# Changing a minibinder against a bacterial thioredoxin domain-containing protein

The target, a bacterial thioredoxin domain-containing protein: MGAMKRFLPVALVVVAACSSGAAEGPAGVTELSGAAPELSGLTLQGDRFGPSDYAGRVLVVNFWATWCGPCRREQPELSLVEASQGSDGAVFVGVNFRDDTAAARAYLREFGVSYASLEDPSGSLAYRFGVPYLPATIVVDAAGELRFRAVGALDGETLRDLVDRASAA

The starting minibinder, 70 residues long: DEIKEIKEYIKKNKDKLNLPATHSAFSKYFKKNYKKNKDLKEIYDYFKKKFPSLTEDEVISQIYAFASTQ

The site consists mostly of target loops. Binder helix 4 runs across target W67, F97 and the P132 to L134 segment, with polar contacts to target R73 and R98. Binder helix 1 and the loop before helix 4 meet the target stretch from A23 to P26 and also touch target Y133.

All structures and outcomes here are computed from models of the interface, not measured. Each mutant is made from, and compared with, the current lead, the best design so far.

## E58F

Binder E58, in helix 4, rests against target G69 and forms a salt bridge with target R73. Relative to the current lead, E58F is predicted to bind far worse.

The mutant cannot be placed reliably on the target. Phenylalanine removes the negative charge and puts a bulky ring near the target backbone, and either effect could be responsible.

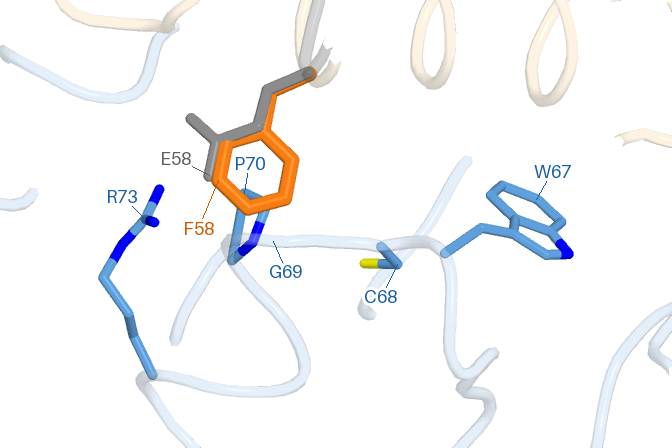
E58F is overlaid on the earlier pose, with the old side chain gray, the new one orange and target residues, including G69, P70 and R73, blue. Each close-up shows one of several predicted models, with close polar atoms joined by dashes; the text goes by what most predictions agree on, which may be fewer bonds.

## H23R

Binder H23, in helix 2, lies against target W67. After H23R, the binder is expected to bind much more loosely.

No trustworthy model of the complex emerges. A long, charged arginine may fit poorly where a compact ring meets the tryptophan.

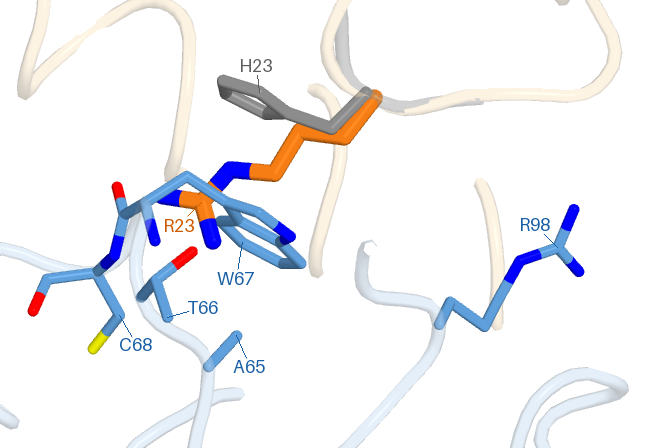
H23R is overlaid on the earlier pose near target W67 and R98.

## H23P

The same binder histidine, the neighbor of target W67, now becomes proline. The H23P mutant is compared with the current lead, and its predicted binding is judged far worse.

Its placement is again uncertain. Proline can distort a helix, but the two results together suggest that the histidine itself matters.

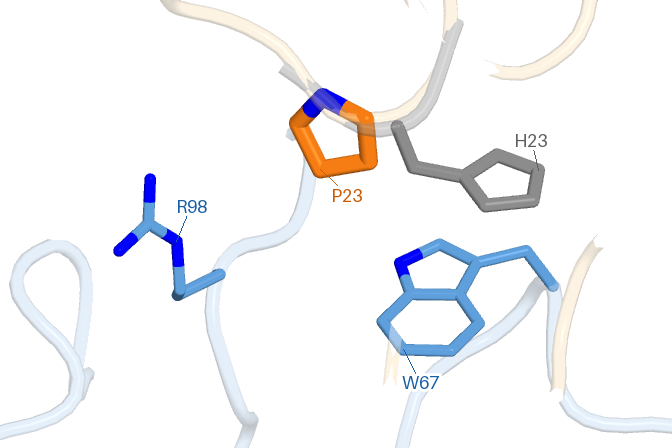
H23P is overlaid on the earlier pose beside target W67 and R98.

## E58D

This change shortens the binder glutamate that touches target G69 and pairs with target R73. Relative to the current lead, E58D is predicted to bind about the same, and it is not carried forward.

Binder D58 gives up the salt bridge and hydrogen bonds to the backbone of target G69, while binder Y64 loses its hydrogen bond to target R98. The salt bridge therefore seems dispensable when an acidic side chain finds another polar partner, something phenylalanine cannot do.

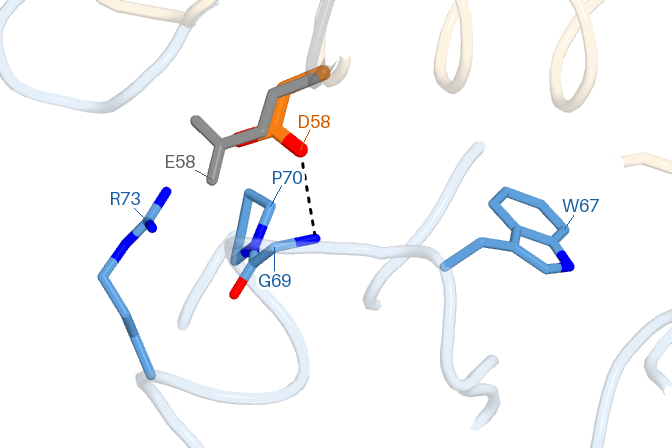
E58D is shown with target W67, G69, P70 and R73.

## A65S

Binder A65, in helix 4, sits against target W67 and Y133. After A65S, the binder is predicted to bind more tightly, and this mutant becomes the current lead.

The serine still touches target W67 and adds a hydrogen bond to the backbone of target L134. Binder K7 gains one to the backbone of target P132, although binder S53 loses bonds to target A23 and E24, and binder Y64 its bond to target R98. The likely benefit is a hydroxyl that satisfies a target backbone group while adding little bulk.

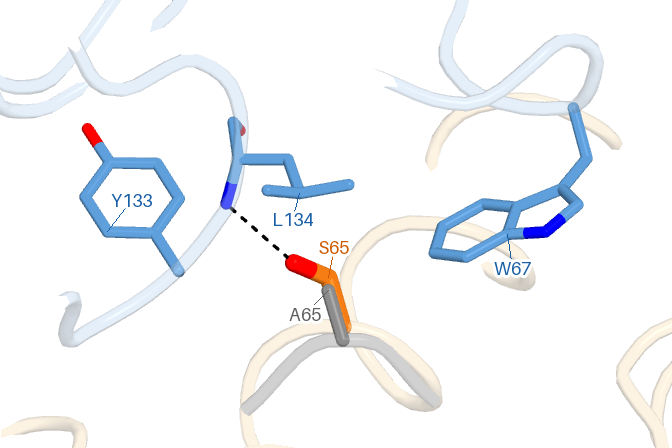
A65S is shown with target W67, Y133 and L134.

## S65V

Valine replaces the new binder serine, which touches target W67 and bonds to the backbone of target L134. Set against the current lead, the S65V mutant is predicted to bind worse, so serine stays.

Valine reaches more of the target, touching W67, F97, Y133 and L134, but its side chain cannot hydrogen bond. Binder K7 and S61 also lose their bonds to the target backbone. Added nonpolar contact apparently does not repay the lost polar interactions.

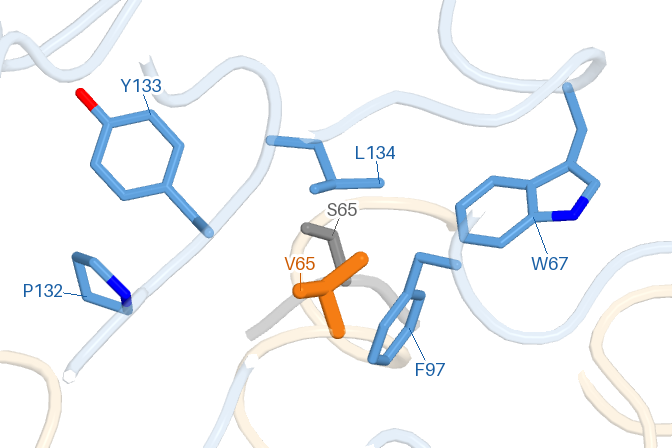
S65V is shown among target W67, F97, Y133 and L134.

## I6V

Binder I6, in helix 1, leans on the ring of target P26. Relative to the current lead, I6V is expected to bind far worse.

Valine, one carbon smaller, only grazes that proline, and the bond from binder K7 to target P132 disappears. The reach of isoleucine may help seat helix 1, though the penalty is large for so modest a difference in contacts.

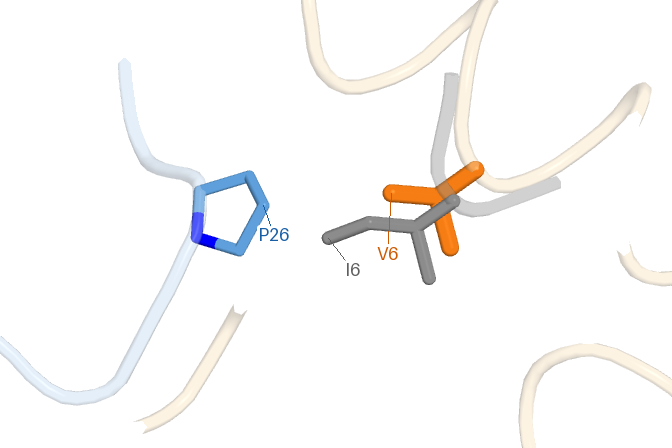
I6V is shown beside target P26.

## E2M

Binder E2, near the start of helix 1, also touches target P26. After E2M, the binder is predicted to bind much more loosely.

Methionine keeps that contact, but binder I6 parts from target P26, and binder F51 from target G25 and Y133. The cost seems to come from disturbed packing nearby, which inspecting the changed residue alone would miss.

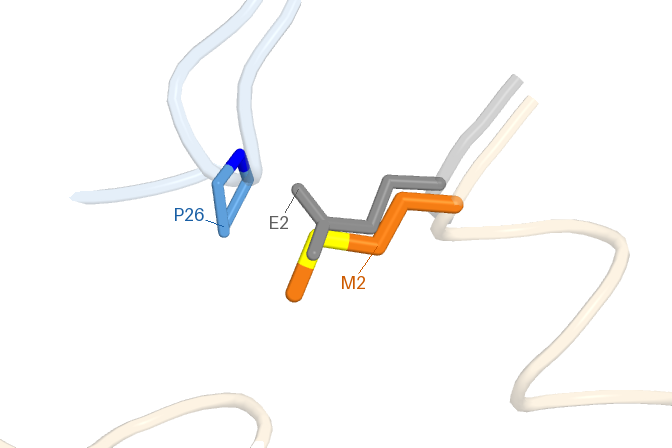
E2M is shown beside target P26.

## P52S and S68A

Binder P52, in the loop before helix 4, has no consistent target contact, while binder S68, in that helix, touches target F97 and R98. The double mutant is compared with the current lead, and its predicted binding is judged better. Both changes join A65S in the new lead.

Binder S52 and S53 now make backbone-to-backbone hydrogen bonds with target A23. Binder A68 keeps both neighbors and bonds through its backbone to target R98. Replacing proline frees a backbone NH, and alanine favors a helix, so either change could help, and their contributions cannot be separated.

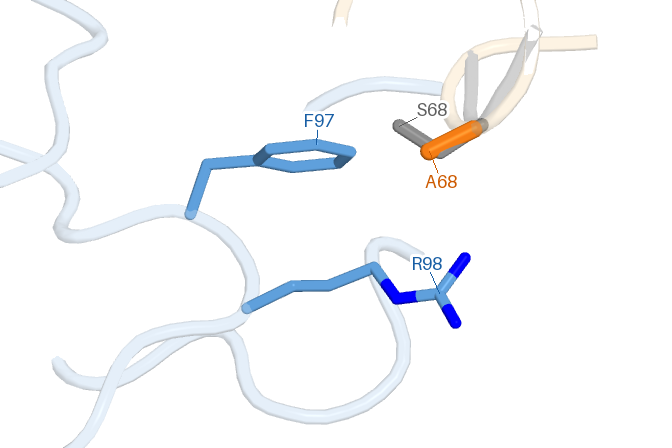
S68A is shown with target F97 and R98.

## S52A and E58L

Binder S52 bonds through its backbone to target A23, and binder E58 meets target G69 and R73. Relative to the current lead, S52A with E58L is predicted to bind far worse.

The modelling finds no dependable bound arrangement. Leucine is the likelier cause, since alanine retains the backbone groups and nonpolar phenylalanine also fares badly at binder position 58, but this pair does not isolate it.

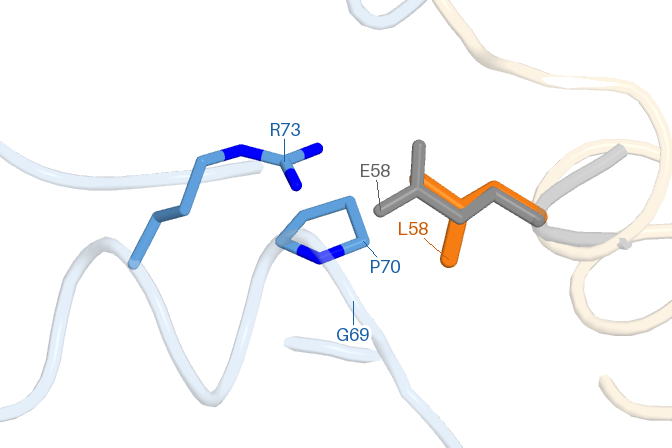
E58L is overlaid on the earlier pose near target G69, P70 and R73.

## F66A

Binder F66, in helix 4, sets its ring against target Y133. After F66A, the binder is expected to bind more tightly, and the change is added to the current lead.

Alanine makes only glancing contact with target P132 and Y133. However, binder I3 now reaches target A27, binder I6 target Y133, and binder K50 target P26, while binder K7 and S52 lose their hydrogen bonds to the target. Removing the ring plausibly lets the surrounding helices settle closer. A large side chain can touch the target and still obstruct a better fit.

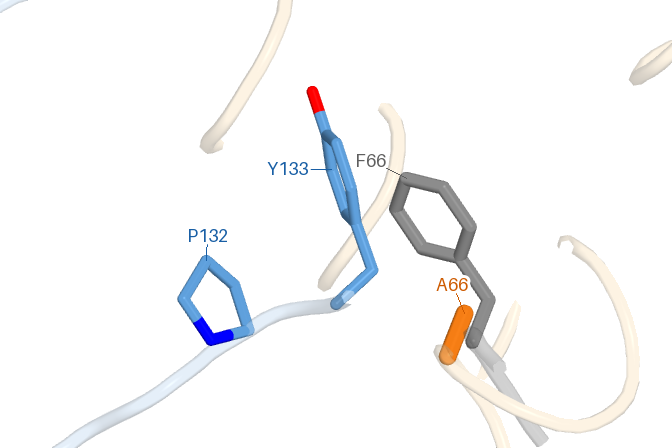
F66A is shown with target P132 and Y133.

## A66R

Arginine replaces binder A66, which only brushes target P132 and Y133. Weighed against the current lead, the A66R mutant is predicted to bind far worse.

Arginine restores contact with target Y133, but binder E2 and I3 lose target P26, and I3 also loses target A27. This supports the idea that bulk at binder position 66 holds helix 1 away from the target.

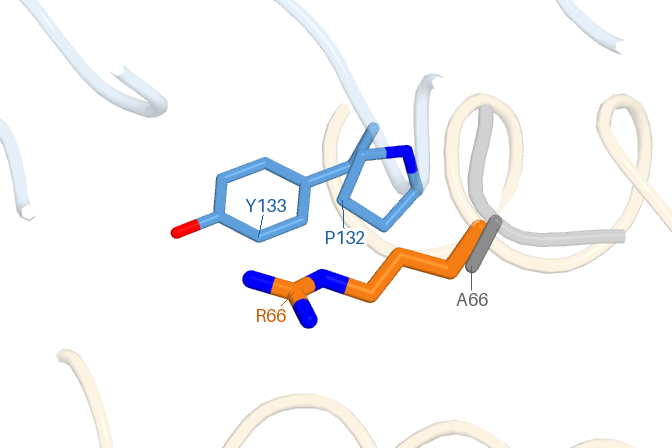
A66R is shown with target P132 and Y133.

## S65Q and T69I

Binder S65 touches target W67, Y133 and L134 and bonds to the L134 backbone. Binder T69, a helical turn later, touches target F97 and V131 and bonds to the backbone of target V131 and P132. After S65Q and T69I, the binder is expected to bind much more loosely.

The model is too uncertain to assign new contacts. Both changes replace a small hydroxyl side chain with a larger one, so crowding and lost hydrogen bonds are plausible causes, with neither change singled out.

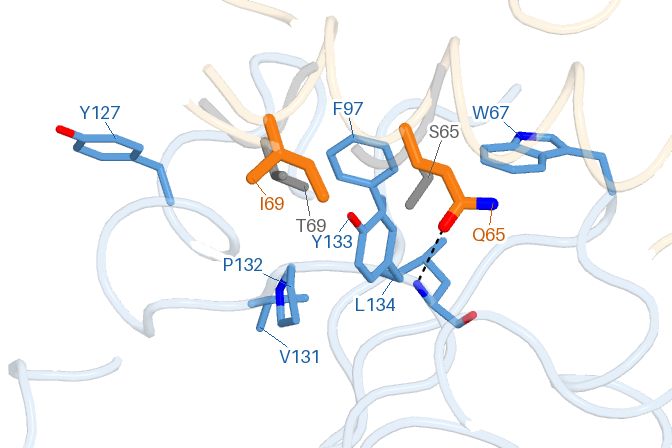
S65Q and T69I are shown with target W67, F97 and V131 through L134.

## Y64L and A68G

In helix 4, binder Y64 lies against target W67 and hydrogen bonds to target R98, while binder A68 touches target F97 and R98. Relative to the current lead, Y64L with A68G is predicted to bind far worse.

No convincing complex is obtained. Leucine lacks the ring and hydroxyl of tyrosine, while glycine removes a methyl group and tends to loosen helices. Either could account for the result.

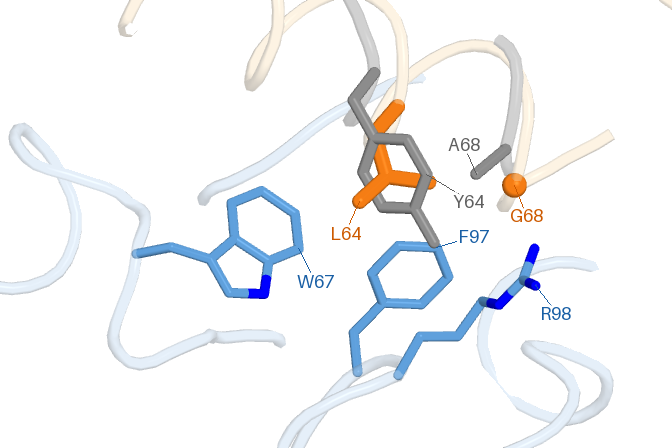
Y64L and A68G are shown with target W67, F97 and R98.

## I6Q

In the current lead, binder I6 contacts both target P26 and Y133. The I6Q mutant is compared with that lead, and its predicted binding is judged far worse.

Glutamine retains only target Y133, and binder E2 and I3 also lose their hold on target P26. Together with I6V, this suggests that the position needs both nonpolar character and sufficient length.

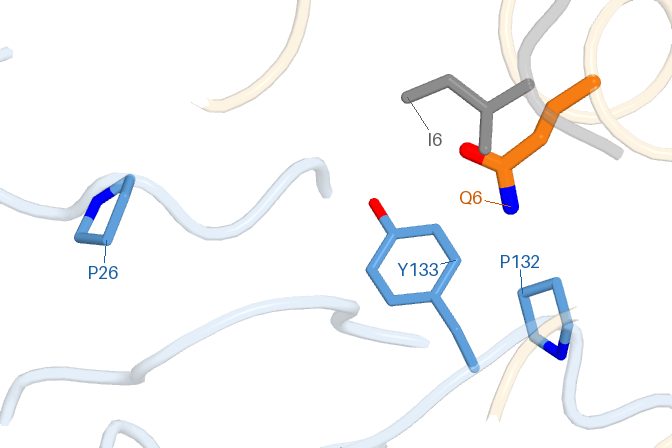
I6Q is shown with target P26, P132 and Y133.

## Y64L

Binder Y64, the partner of target W67 and R98, now changes alone. Relative to the current lead, Y64L is expected to bind far worse.

The mutant has no well-defined position on the target. Y64L is thus enough for a large predicted loss, and the effect of A68G remains unknown. The aromatic ring may matter more than the hydroxyl, since E58D and A65S both lose the bond to target R98 without a net penalty.

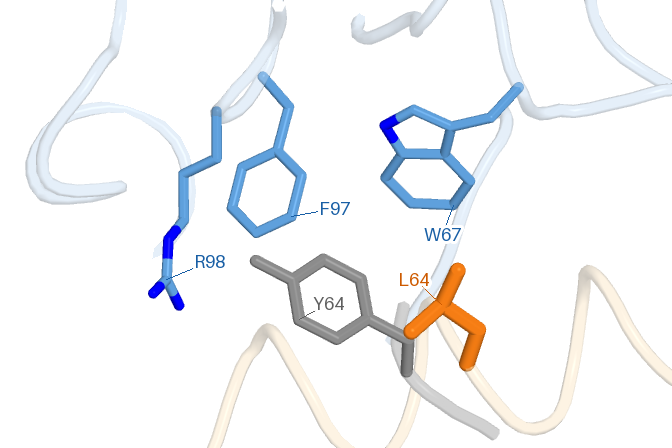
Y64L is shown with target W67, F97 and R98.

## The resulting design

The best design overall carries P52S, A65S, F66A and S68A: DEIKEIKEYIKKNKDKLNLPATHSAFSKYFKKNYKKNKDLKEIYDYFKKKFSSLTEDEVISQIYSAAATQ

It is predicted to bind far better than the starting design, and its interface is modelled with confidence.

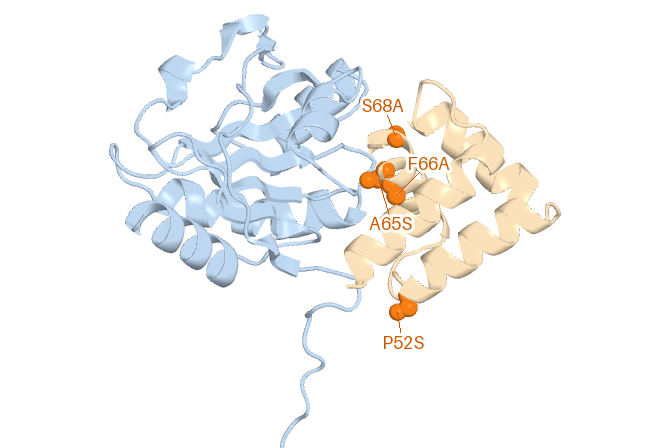
The whole final complex shows the target in pale blue and the binder in pale orange, with side chains that differ from the start as orange spheres.

## What this target wants from a binder

Around target W67, the predictions favor aromatic rings, namely binder H23 and Y64. Along helix 4, they favor small hydroxyl side chains that reach the target backbone. The evidence is clearest for binder S65, while S61 and T69 make similar bonds but are not tested individually. Near target G69 and R73, binder position 58 is best kept acidic, with glutamate and aspartate about equal.

At target P26, the predictions favor close contact with helix 1, supported by binder E2, a full-length isoleucine at position 6 and a small alanine at position 66. Binder I3 and F51 add nonpolar contact here but are not varied. Binder S52 and A68 are favored as a pair.

On the binder, the predictions argue against nonpolar residues at 58, arginine or proline at 23, leucine at 64, valine at 65, bulk at 66, methionine at 2, and a shorter or polar side chain at 6. They favor side chains that fit their own site while leaving their neighbors seated on the target.